Binding the strands of an inositol polyphosphate 5-phosphatase

A site made largely of beta strands poses two chemical problems at once. Its backbone needs hydrogen-bond partners in register, while its side chains, some greasy and some charged, need neighbours of suitable shape and polarity. Here such a site lay on the 72 kDa inositol polyphosphate 5-phosphatase, and its partner was a 71-residue minibinder. Every structure and binding effect described here was computed, not measured.

The target sequence was: MDRIGVDQILKQDLSSDMSRLLQYDQLSKEMKDGSVFQGFKEAPIQFPPTYKFDVGCDIYDTTTKQRTPSYTDRVLYKSRHKGDIKVVKYTCCSTIKSSDHRPVLGVFQVKVRPGRDKQDAKYITLVRRARAWYLL

The starting binder was: MVFVLQFMIYDEGGYEVEVEIEFDDRDRRRRRRRRVVPVRDENRREANDGRNYRIVVRRSGDTLIVEIVLL

In silico complex, binder last:
Amino acid sequence: MDRIGVDQILKQDLSSDMSRLLQYDQLSKEMKDGSVFQGFKEAPIQFPPTYKFDVGCDIYDTTTKQRTPSYTDRVLYKSRHKGDIKVVKYTCCSTIKSSDHRPVLGVFQVKVRPGRDKQDAKYITLVRRARAWYLL
Amino acid sequence: MVFVLQFMIYDEGGYEVEVEIEFDDRDRRRRRRRRVVPVRDENRREANDGRNYRIVVRRSGDTLIVEIVLL
């Protein structure tokens, strides 16, 4: 979807339901295809695209590039035992405008299991990929 | 930017939370950074190396609270 299509959806849809934009989300598609991040989940995105803003204001990129608004900053999670991770919050910080991104906030509750063997341990892994996941 | 969480939890007298940050930066350096954040009872820990993220992990009973800010 191009810039005009995204702008129209954002103008018409005042709710936090981003399903119309997210049907074009390339990361979600590639995760469903099993191409990347197998076994990972993402909480529902209920905030507008967090990139690219003109710095200091609520306007998406007005430069000659006219970048299509996108969800470049994402948090995915995975645990060995289903149900061990509860998502408390997944949102953006719309009041921090010092960057061309809006910050993304994730808050998770993680169940600690008694372990008898270090071989059963799993790692918390943060993977950050710039521009690898095109949205829209 | 995509942050991927994969938690490490085991108990032989302690709990460990490991955060791995991977950047896909083809222009200059591609660095795989692995940061282990020790988690202690009632202690709050931050993992921030001056990059575009902040992670705070603290323990509450049998639960870890993990707060992640992507900047």

Each mutant was made from and compared with the parent sequence, meaning the best binder up to that point. All edits were in the binder.

The Phe3 to Leu mutant was predicted to bind on par with the parent sequence, which was retained. In the binder's first strand, the ring had rested against target Val75, Leu126 and Arg128. Leucine gave up that packing but kept backbone hydrogen bonds to target Arg74 and Val127, so the ring seemed dispensable in this pose.

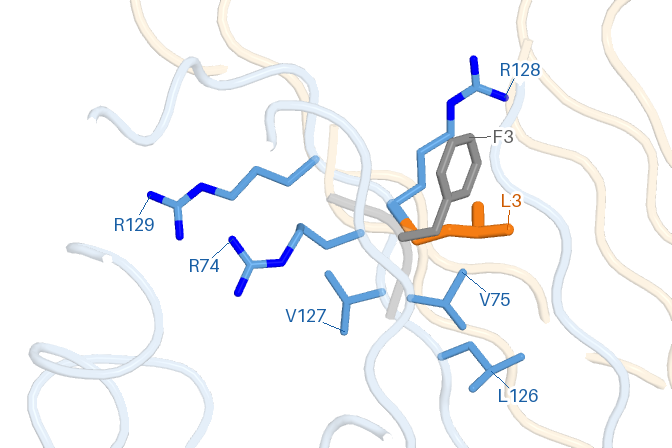
Phe3 to Leu near target Val75, Leu126 and Arg128, with the old side chain gray, the new one orange and target residues blue. Here and below, any dashes link polar atoms that lie close in one sampled model; the text counts only contacts that most of the models share.

When Tyr10 to Gln and Glu20 to Asp were made together, modelled binding stayed about level, and neither was kept. Tyrosine had covered target Lys118 and Ala121, and glutamate had paired with the backbone of target Ile124 and Leu126. The pose shifted and both replacements only grazed the target, leaving the tolerance unexplained.

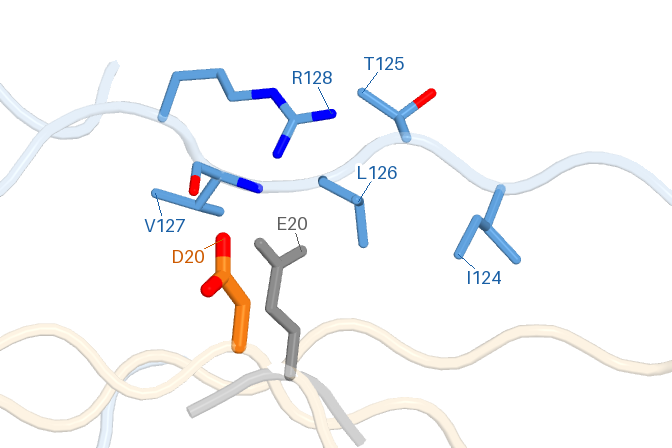
Glu20 to Asp beside target Ile124, Thr125 and Leu126.

Following Val2 to Glu, Leu5 to Val, Gln6 to Asn and Phe7 to Val, predicted binding was enhanced, and this mutant became the parent sequence. Binder position 2 moved from target Leu27, Phe37 and Leu76 to Arg129, a fitting neighbour for an acid. The valines paired with the backbone of target Leu126 and Ile124, where their predecessors had bonded to Thr125 and Tyr123, and asparagine hydrogen-bonded to target Thr125. The new strand register may have helped, although no single edit could be credited.

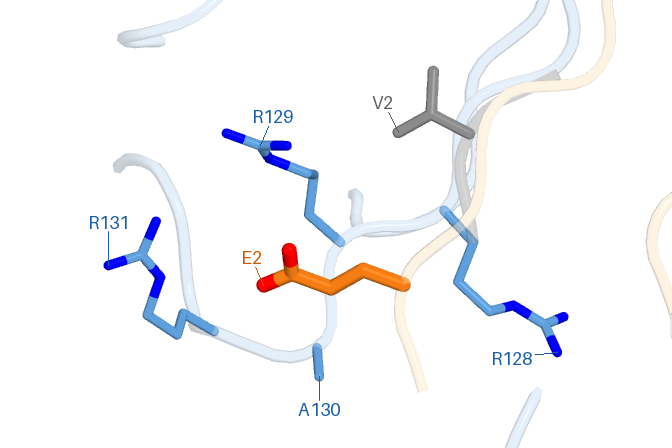
Val2 to Glu near target Arg129 and Arg131, with the old binder laid onto the new pose.

In the calculation, Val17 to Ala, Glu20 to Leu, Ile55 to Ser and Leu71 to Phe appeared to compromise binding, and they were discarded. Leucine could not maintain the salt bridge from binder Glu20 to target Lys118, and serine lost isoleucine's contact with target Leu126. The pose shifted, although binder position 71 stayed against target Pro103.

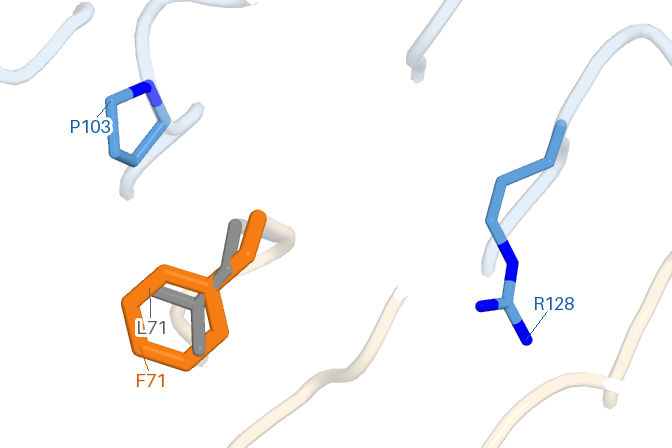
Leu71 to Phe beside target Pro103 and Arg128.

In the presence of Tyr53 to Phe, computed binding appeared enhanced, and the edit was carried forward. Both rings lay against target Leu126 from the binder's sixth strand, and removing the hydroxyl plausibly suited that nonpolar neighbour. Elsewhere, binder Tyr10 gained contact with target Asp117.

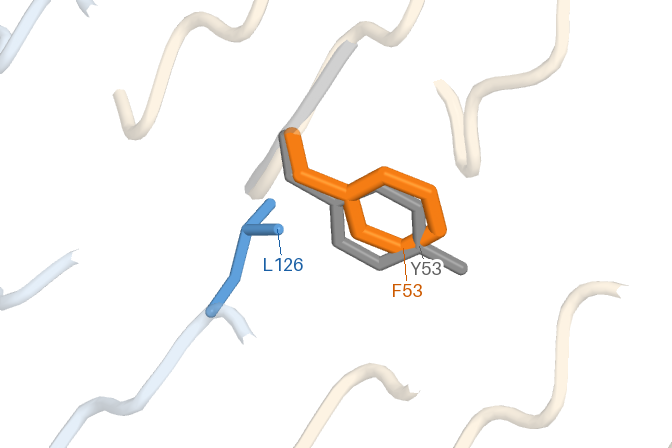
Tyr53 to Phe beside target Leu126.

The mutant carrying Met1 to Trp, Phe3 to Tyr, Ile9 to His and Leu70 to Tyr was expected to bind more weakly and was set aside. Binder Tyr70 added hydrogen bonds to the backbone of target Val127 and Arg128. However, the pose shifted, and binder positions 3 and 9 let go of target Arg128 and Lys122, suggesting that lost strand pairing outweighed the gain.

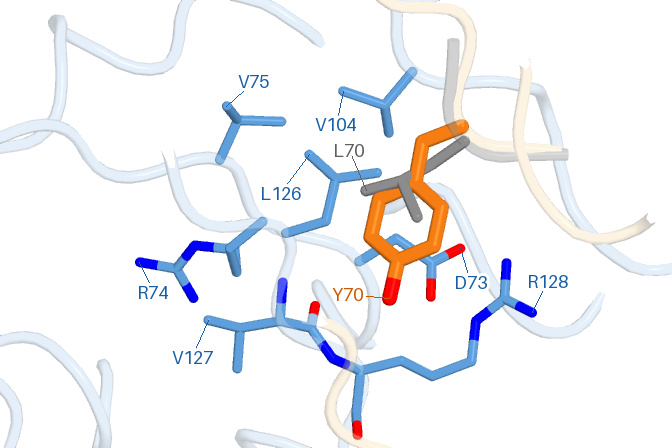
Leu70 to Tyr among target Asp73, Val104, Val127 and Arg128.

When Val7 to Tyr, Asp11 to Gln, Glu20 to Met and Asp62 to Met were combined, predicted binding went down, and the parent sequence stood. In a shifted pose, binder position 7 left target Ile124, position 11 released the target loop around Gly115, and the salt bridge to target Lys118 vanished. New packing of binder Met62 against target Val112 apparently could not compensate.

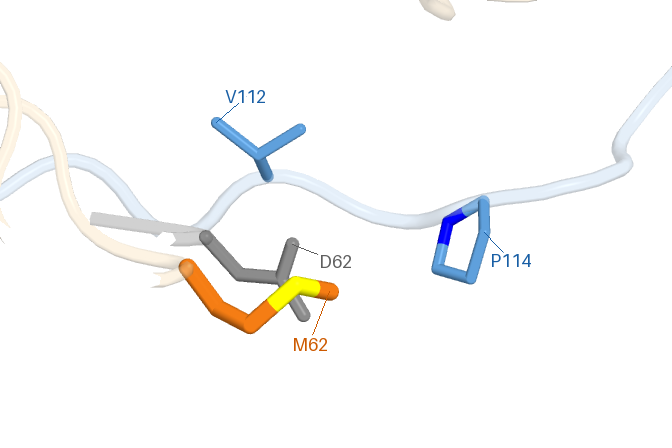
Asp62 to Met near target Val112 and Pro114.

Following Val5 to Phe, Arg26 to Asp, Ile55 to Gln and Leu70 to Ser, modelled binding was greatly reduced, and the mutant was dropped. Glutamine lost contact with target Leu126, and serine gave up leucine's packing against target Arg74 and Val104. Binder position 5 kept its contacts and position 26 had no lasting ones, so the loss of nonpolar bulk at 55 and 70 seemed the likelier cause.

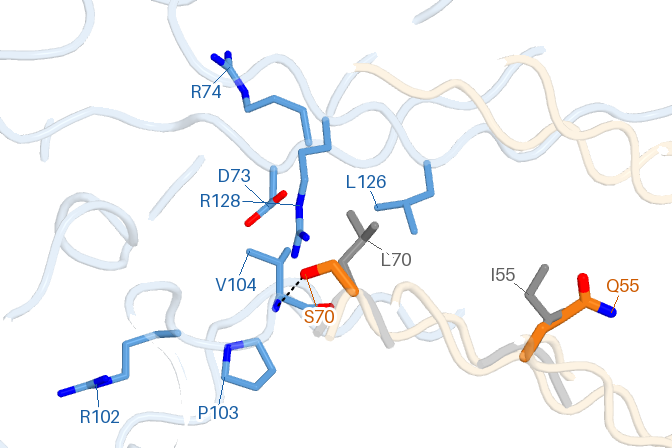
Leu70 to Ser and Ile55 to Gln near target Arg74, Val104 and Leu126.

By prediction, Glu12 to Asn with Val69 to Glu appeared to boost binding, and both entered the parent sequence. Binder position 12, in a loop, made no stable contact either way. In the seventh strand, glutamate settled against target Leu105, which valine had only brushed. Binder Glu2 gained a salt bridge to target Arg131, and binder Glu18 replaced Glu20 as the partner of target Lys118, so part of the benefit may have been indirect.

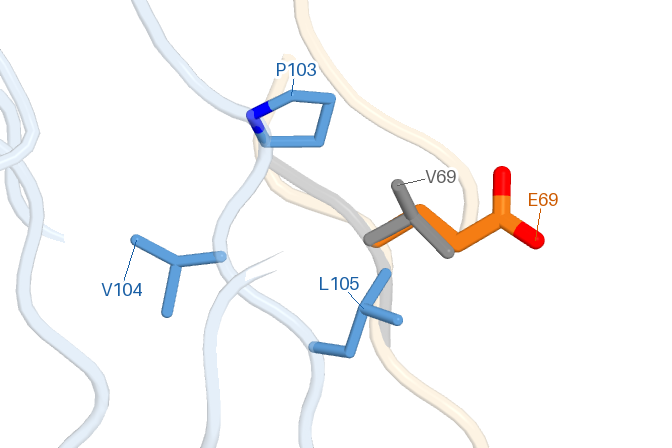
Val69 to Glu beside target Pro103, Val104 and Leu105.

With Leu70 to Ile present, computed binding appeared diminished, and leucine stayed. Isoleucine preserved the contacts with target Asp73 and Val104 and added Val75 and Leu126. Yet binder Glu2 lost its salt bridge and binder Val66 left target Val110, so branching close to the backbone may have disturbed the fit elsewhere.

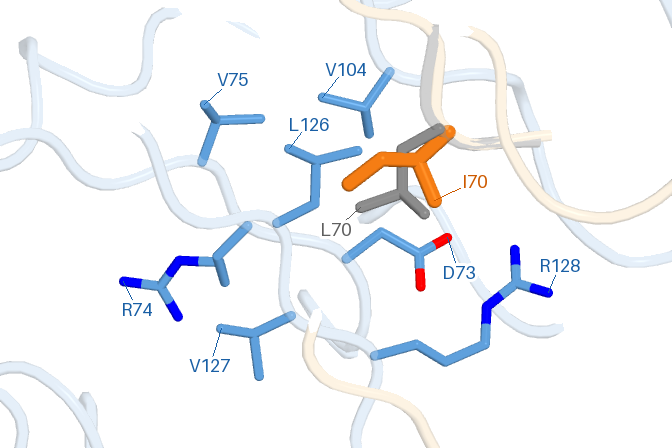
Leu70 to Ile among target Asp73, Val75, Val104 and Leu126.

The mutant with Phe3 to Tyr, Val5 to Leu, Ile65 to Val and Glu67 to Asp was predicted to bind more weakly and was not kept. The first two edits preserved their local contacts. The shorter side chains at binder positions 65 and 67 no longer nestled against target Gln109 and Val107, suggesting that reach mattered along the seventh strand.

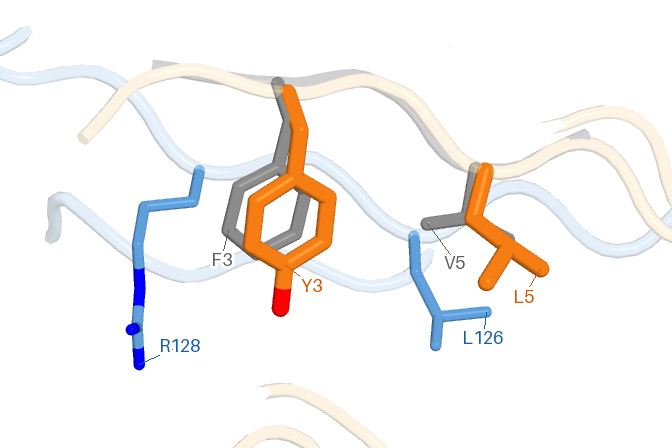
Phe3 to Tyr and Val5 to Leu beside target Leu126 and Arg128.

When Tyr10 to Leu was made alone, modelled binding fell sharply, and tyrosine was retained. Its ring had spanned target Asp117, Lys118 and Ala121, whereas leucine found no lasting partner, and binder Met8 and Asp11 also lost packing. A broad ring seemed to support this loop, but perhaps only in the later pose, since glutamine had been tolerated in the earlier double mutant.

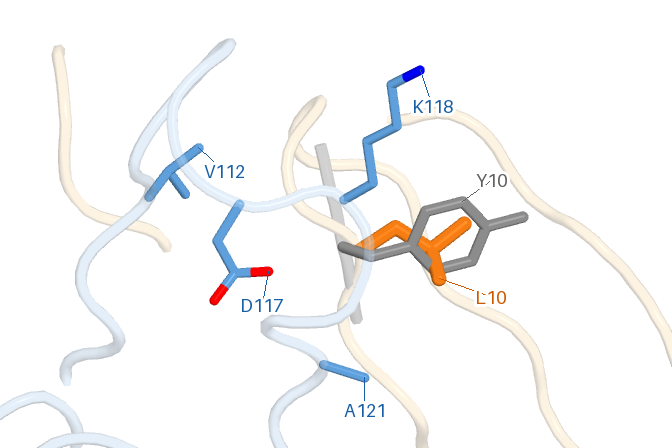
Tyr10 to Leu near target Asp117, Lys118 and Ala121.

Following Ile68 to Met, predicted binding was reduced, and the edit was rejected. Methionine reached the same hydrophobic cluster of target Val75, Phe108, Ile124 and Leu126, but lost packing against target Gly106. Its flexible, unbranched chain probably filled the space less snugly.

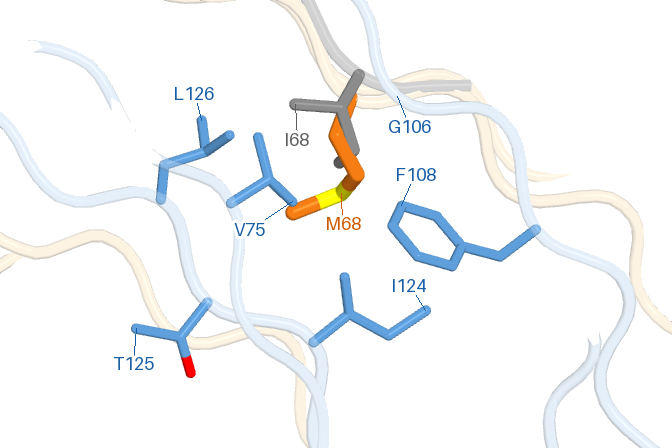
Ile68 to Met among target Val75, Gly106, Phe108, Ile124 and Leu126.

In the model, Val5 to Thr, Asp24 to Arg, Ile55 to Ala and Glu69 to Gln appeared to compromise binding severely, and none was adopted. Threonine kept its backbone bond to target Leu126, but both it and alanine lost packing there, plausibly uncovering a greasy surface. Glutamine only skimmed target Leu105, and arginine lost aspartate's faint contact with target Arg131.

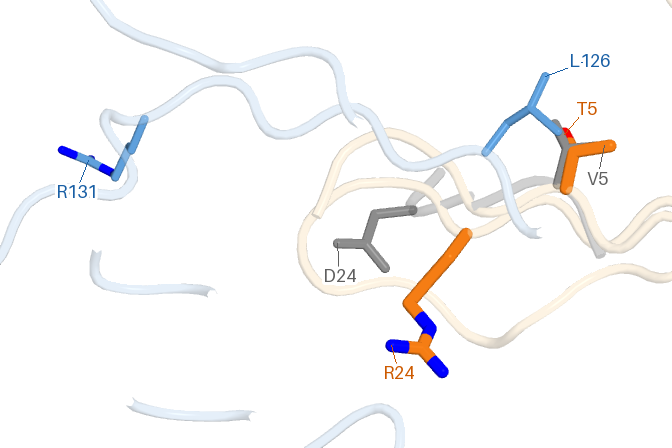
Val5 to Thr and Asp24 to Arg with target Leu126 and Arg131.

In the presence of Phe53 to Leu, Ile55 to Val, Glu67 to Thr and Leu70 to Asn, computed binding appeared greatly diminished, leaving the parent sequence unchanged. The smaller residues at binder positions 53 and 55 fell away from target Leu126, and threonine scarcely reached target Val107. A new hydrogen bond from asparagine to target Asp73 seemed a poor exchange for that packing.

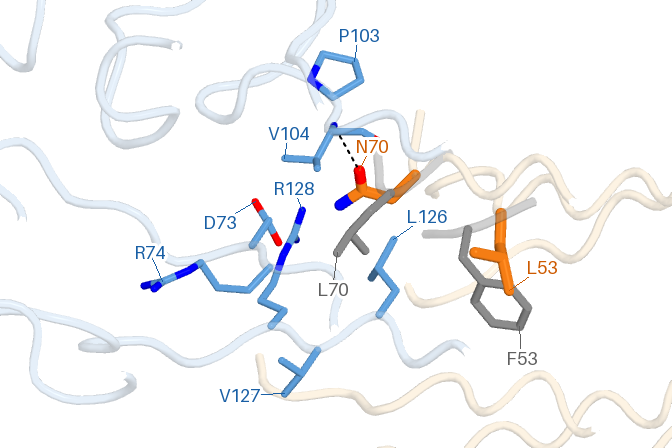
Leu70 to Asn and Phe53 to Leu near target Asp73, Val104 and Leu126.

The Ile68 to His mutant was expected to bind far more weakly and was discarded. Histidine held the backbone bond to target Gly106 and the contact with Leu126, but lost target Val75, Phe108 and Ile124. A flat, polar ring presumably suited this cluster even less than methionine had.

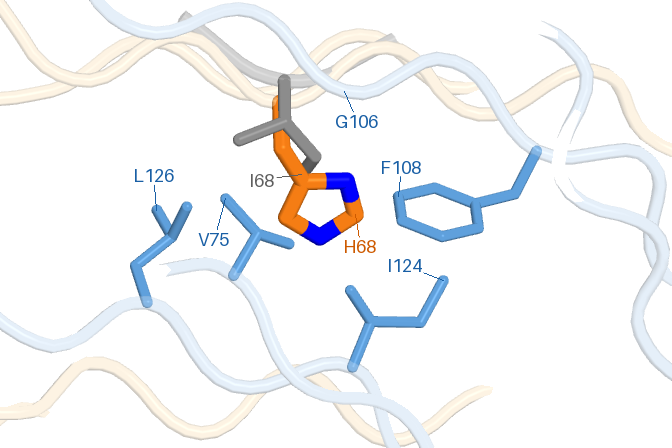
Ile68 to His among target Val75, Phe108, Ile124 and Leu126.

When Phe3 to Arg, Ile68 to Val, Glu69 to Val and Leu70 to Ile were introduced, predicted binding dropped steeply, and the parent sequence remained. Arginine lost the ring's packing against the like-charged target Arg128. Binder Val68 fell short of target Phe108, and binder Val69 merely grazed target Leu105. Wider contacts by binder Ile70 apparently did not offset these losses.

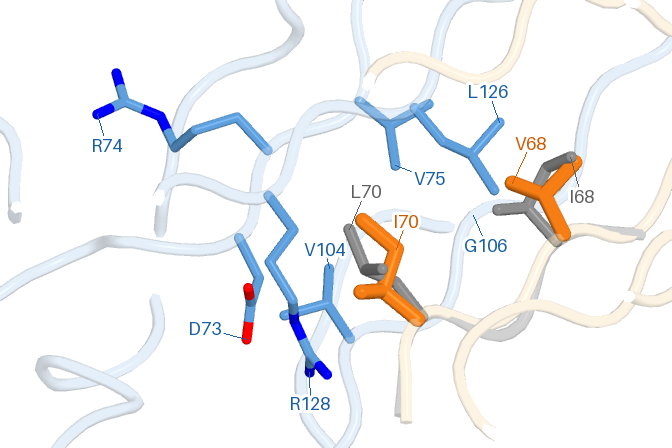
Ile68 to Val and Leu70 to Ile near target Val75, Val104, Gly106 and Leu126.

Following Asn6 to Thr, Met8 to Glu, Ile9 to Glu and Asp24 to Glu, modelled binding was greatly reduced, and the edits were dropped. The pose shifted, and the binder's first strand lost its hydrogen bonds to target Thr125 and Lys122, along with methionine's packing against target Lys118, Ala121 and Tyr123. Binder Glu8 and Glu9 lay near target Arg116 instead, perhaps drawn by its charge, while binder Glu24 found no stable partner.

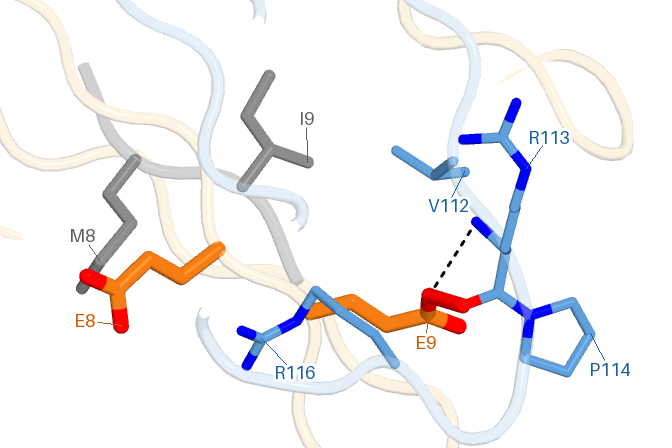
Ile9 to Glu and Met8 to Glu near target Val112, Pro114 and Arg116, with the old binder laid onto the new pose.

The best design overall combined Val2 to Glu, Leu5 to Val, Gln6 to Asn, Phe7 to Val, Glu12 to Asn, Tyr53 to Phe and Val69 to Glu. It was predicted to bind far better than the starting binder, with a confidently modelled interface.

Its sequence was: MEFVVNVMIYDNGGYEVEVEIEFDDRDRRRRRRRRVVPVRDENRREANDGRNFRIVVRRSGDTLIVEIELL

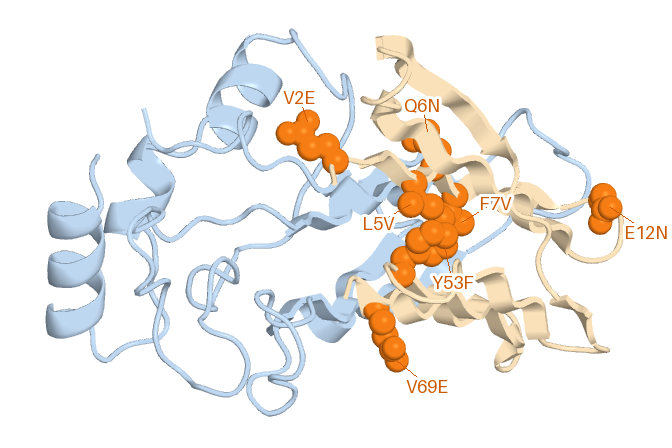
The final complex, with the target pale blue, the binder pale orange and side chains that differ from the start as orange spheres.

The predictions favored a binder that paired with two target strands, using positions 3, 5, 7 and 9 along target Arg128 to Lys122, and positions 64, 66, 68 and 70 along target Val110 to Val104. Side chains needed to be nonpolar and closely fitted at key sites: single edits supported binder Ile68 in the hydrophobic cluster, Leu70 beside it and Phe53 against target Leu126. They also supported the aromatic binder Tyr10 on the target loop around Lys118.

Combined edits suggested, less firmly, a preference for binder Val5, Val7, Met8 and Ile55 as packing groups, Asn6 and Asp11 as hydrogen-bond partners, and long side chains at 67 and 69. Binder Glu2 and Glu18 supplied acids opposite target Arg131 and Lys118. The predictions disfavored smaller or more polar residues at binder positions 55, 68 and 70, acids at 8 and 9, and extra local contacts bought at the expense of strand pairing.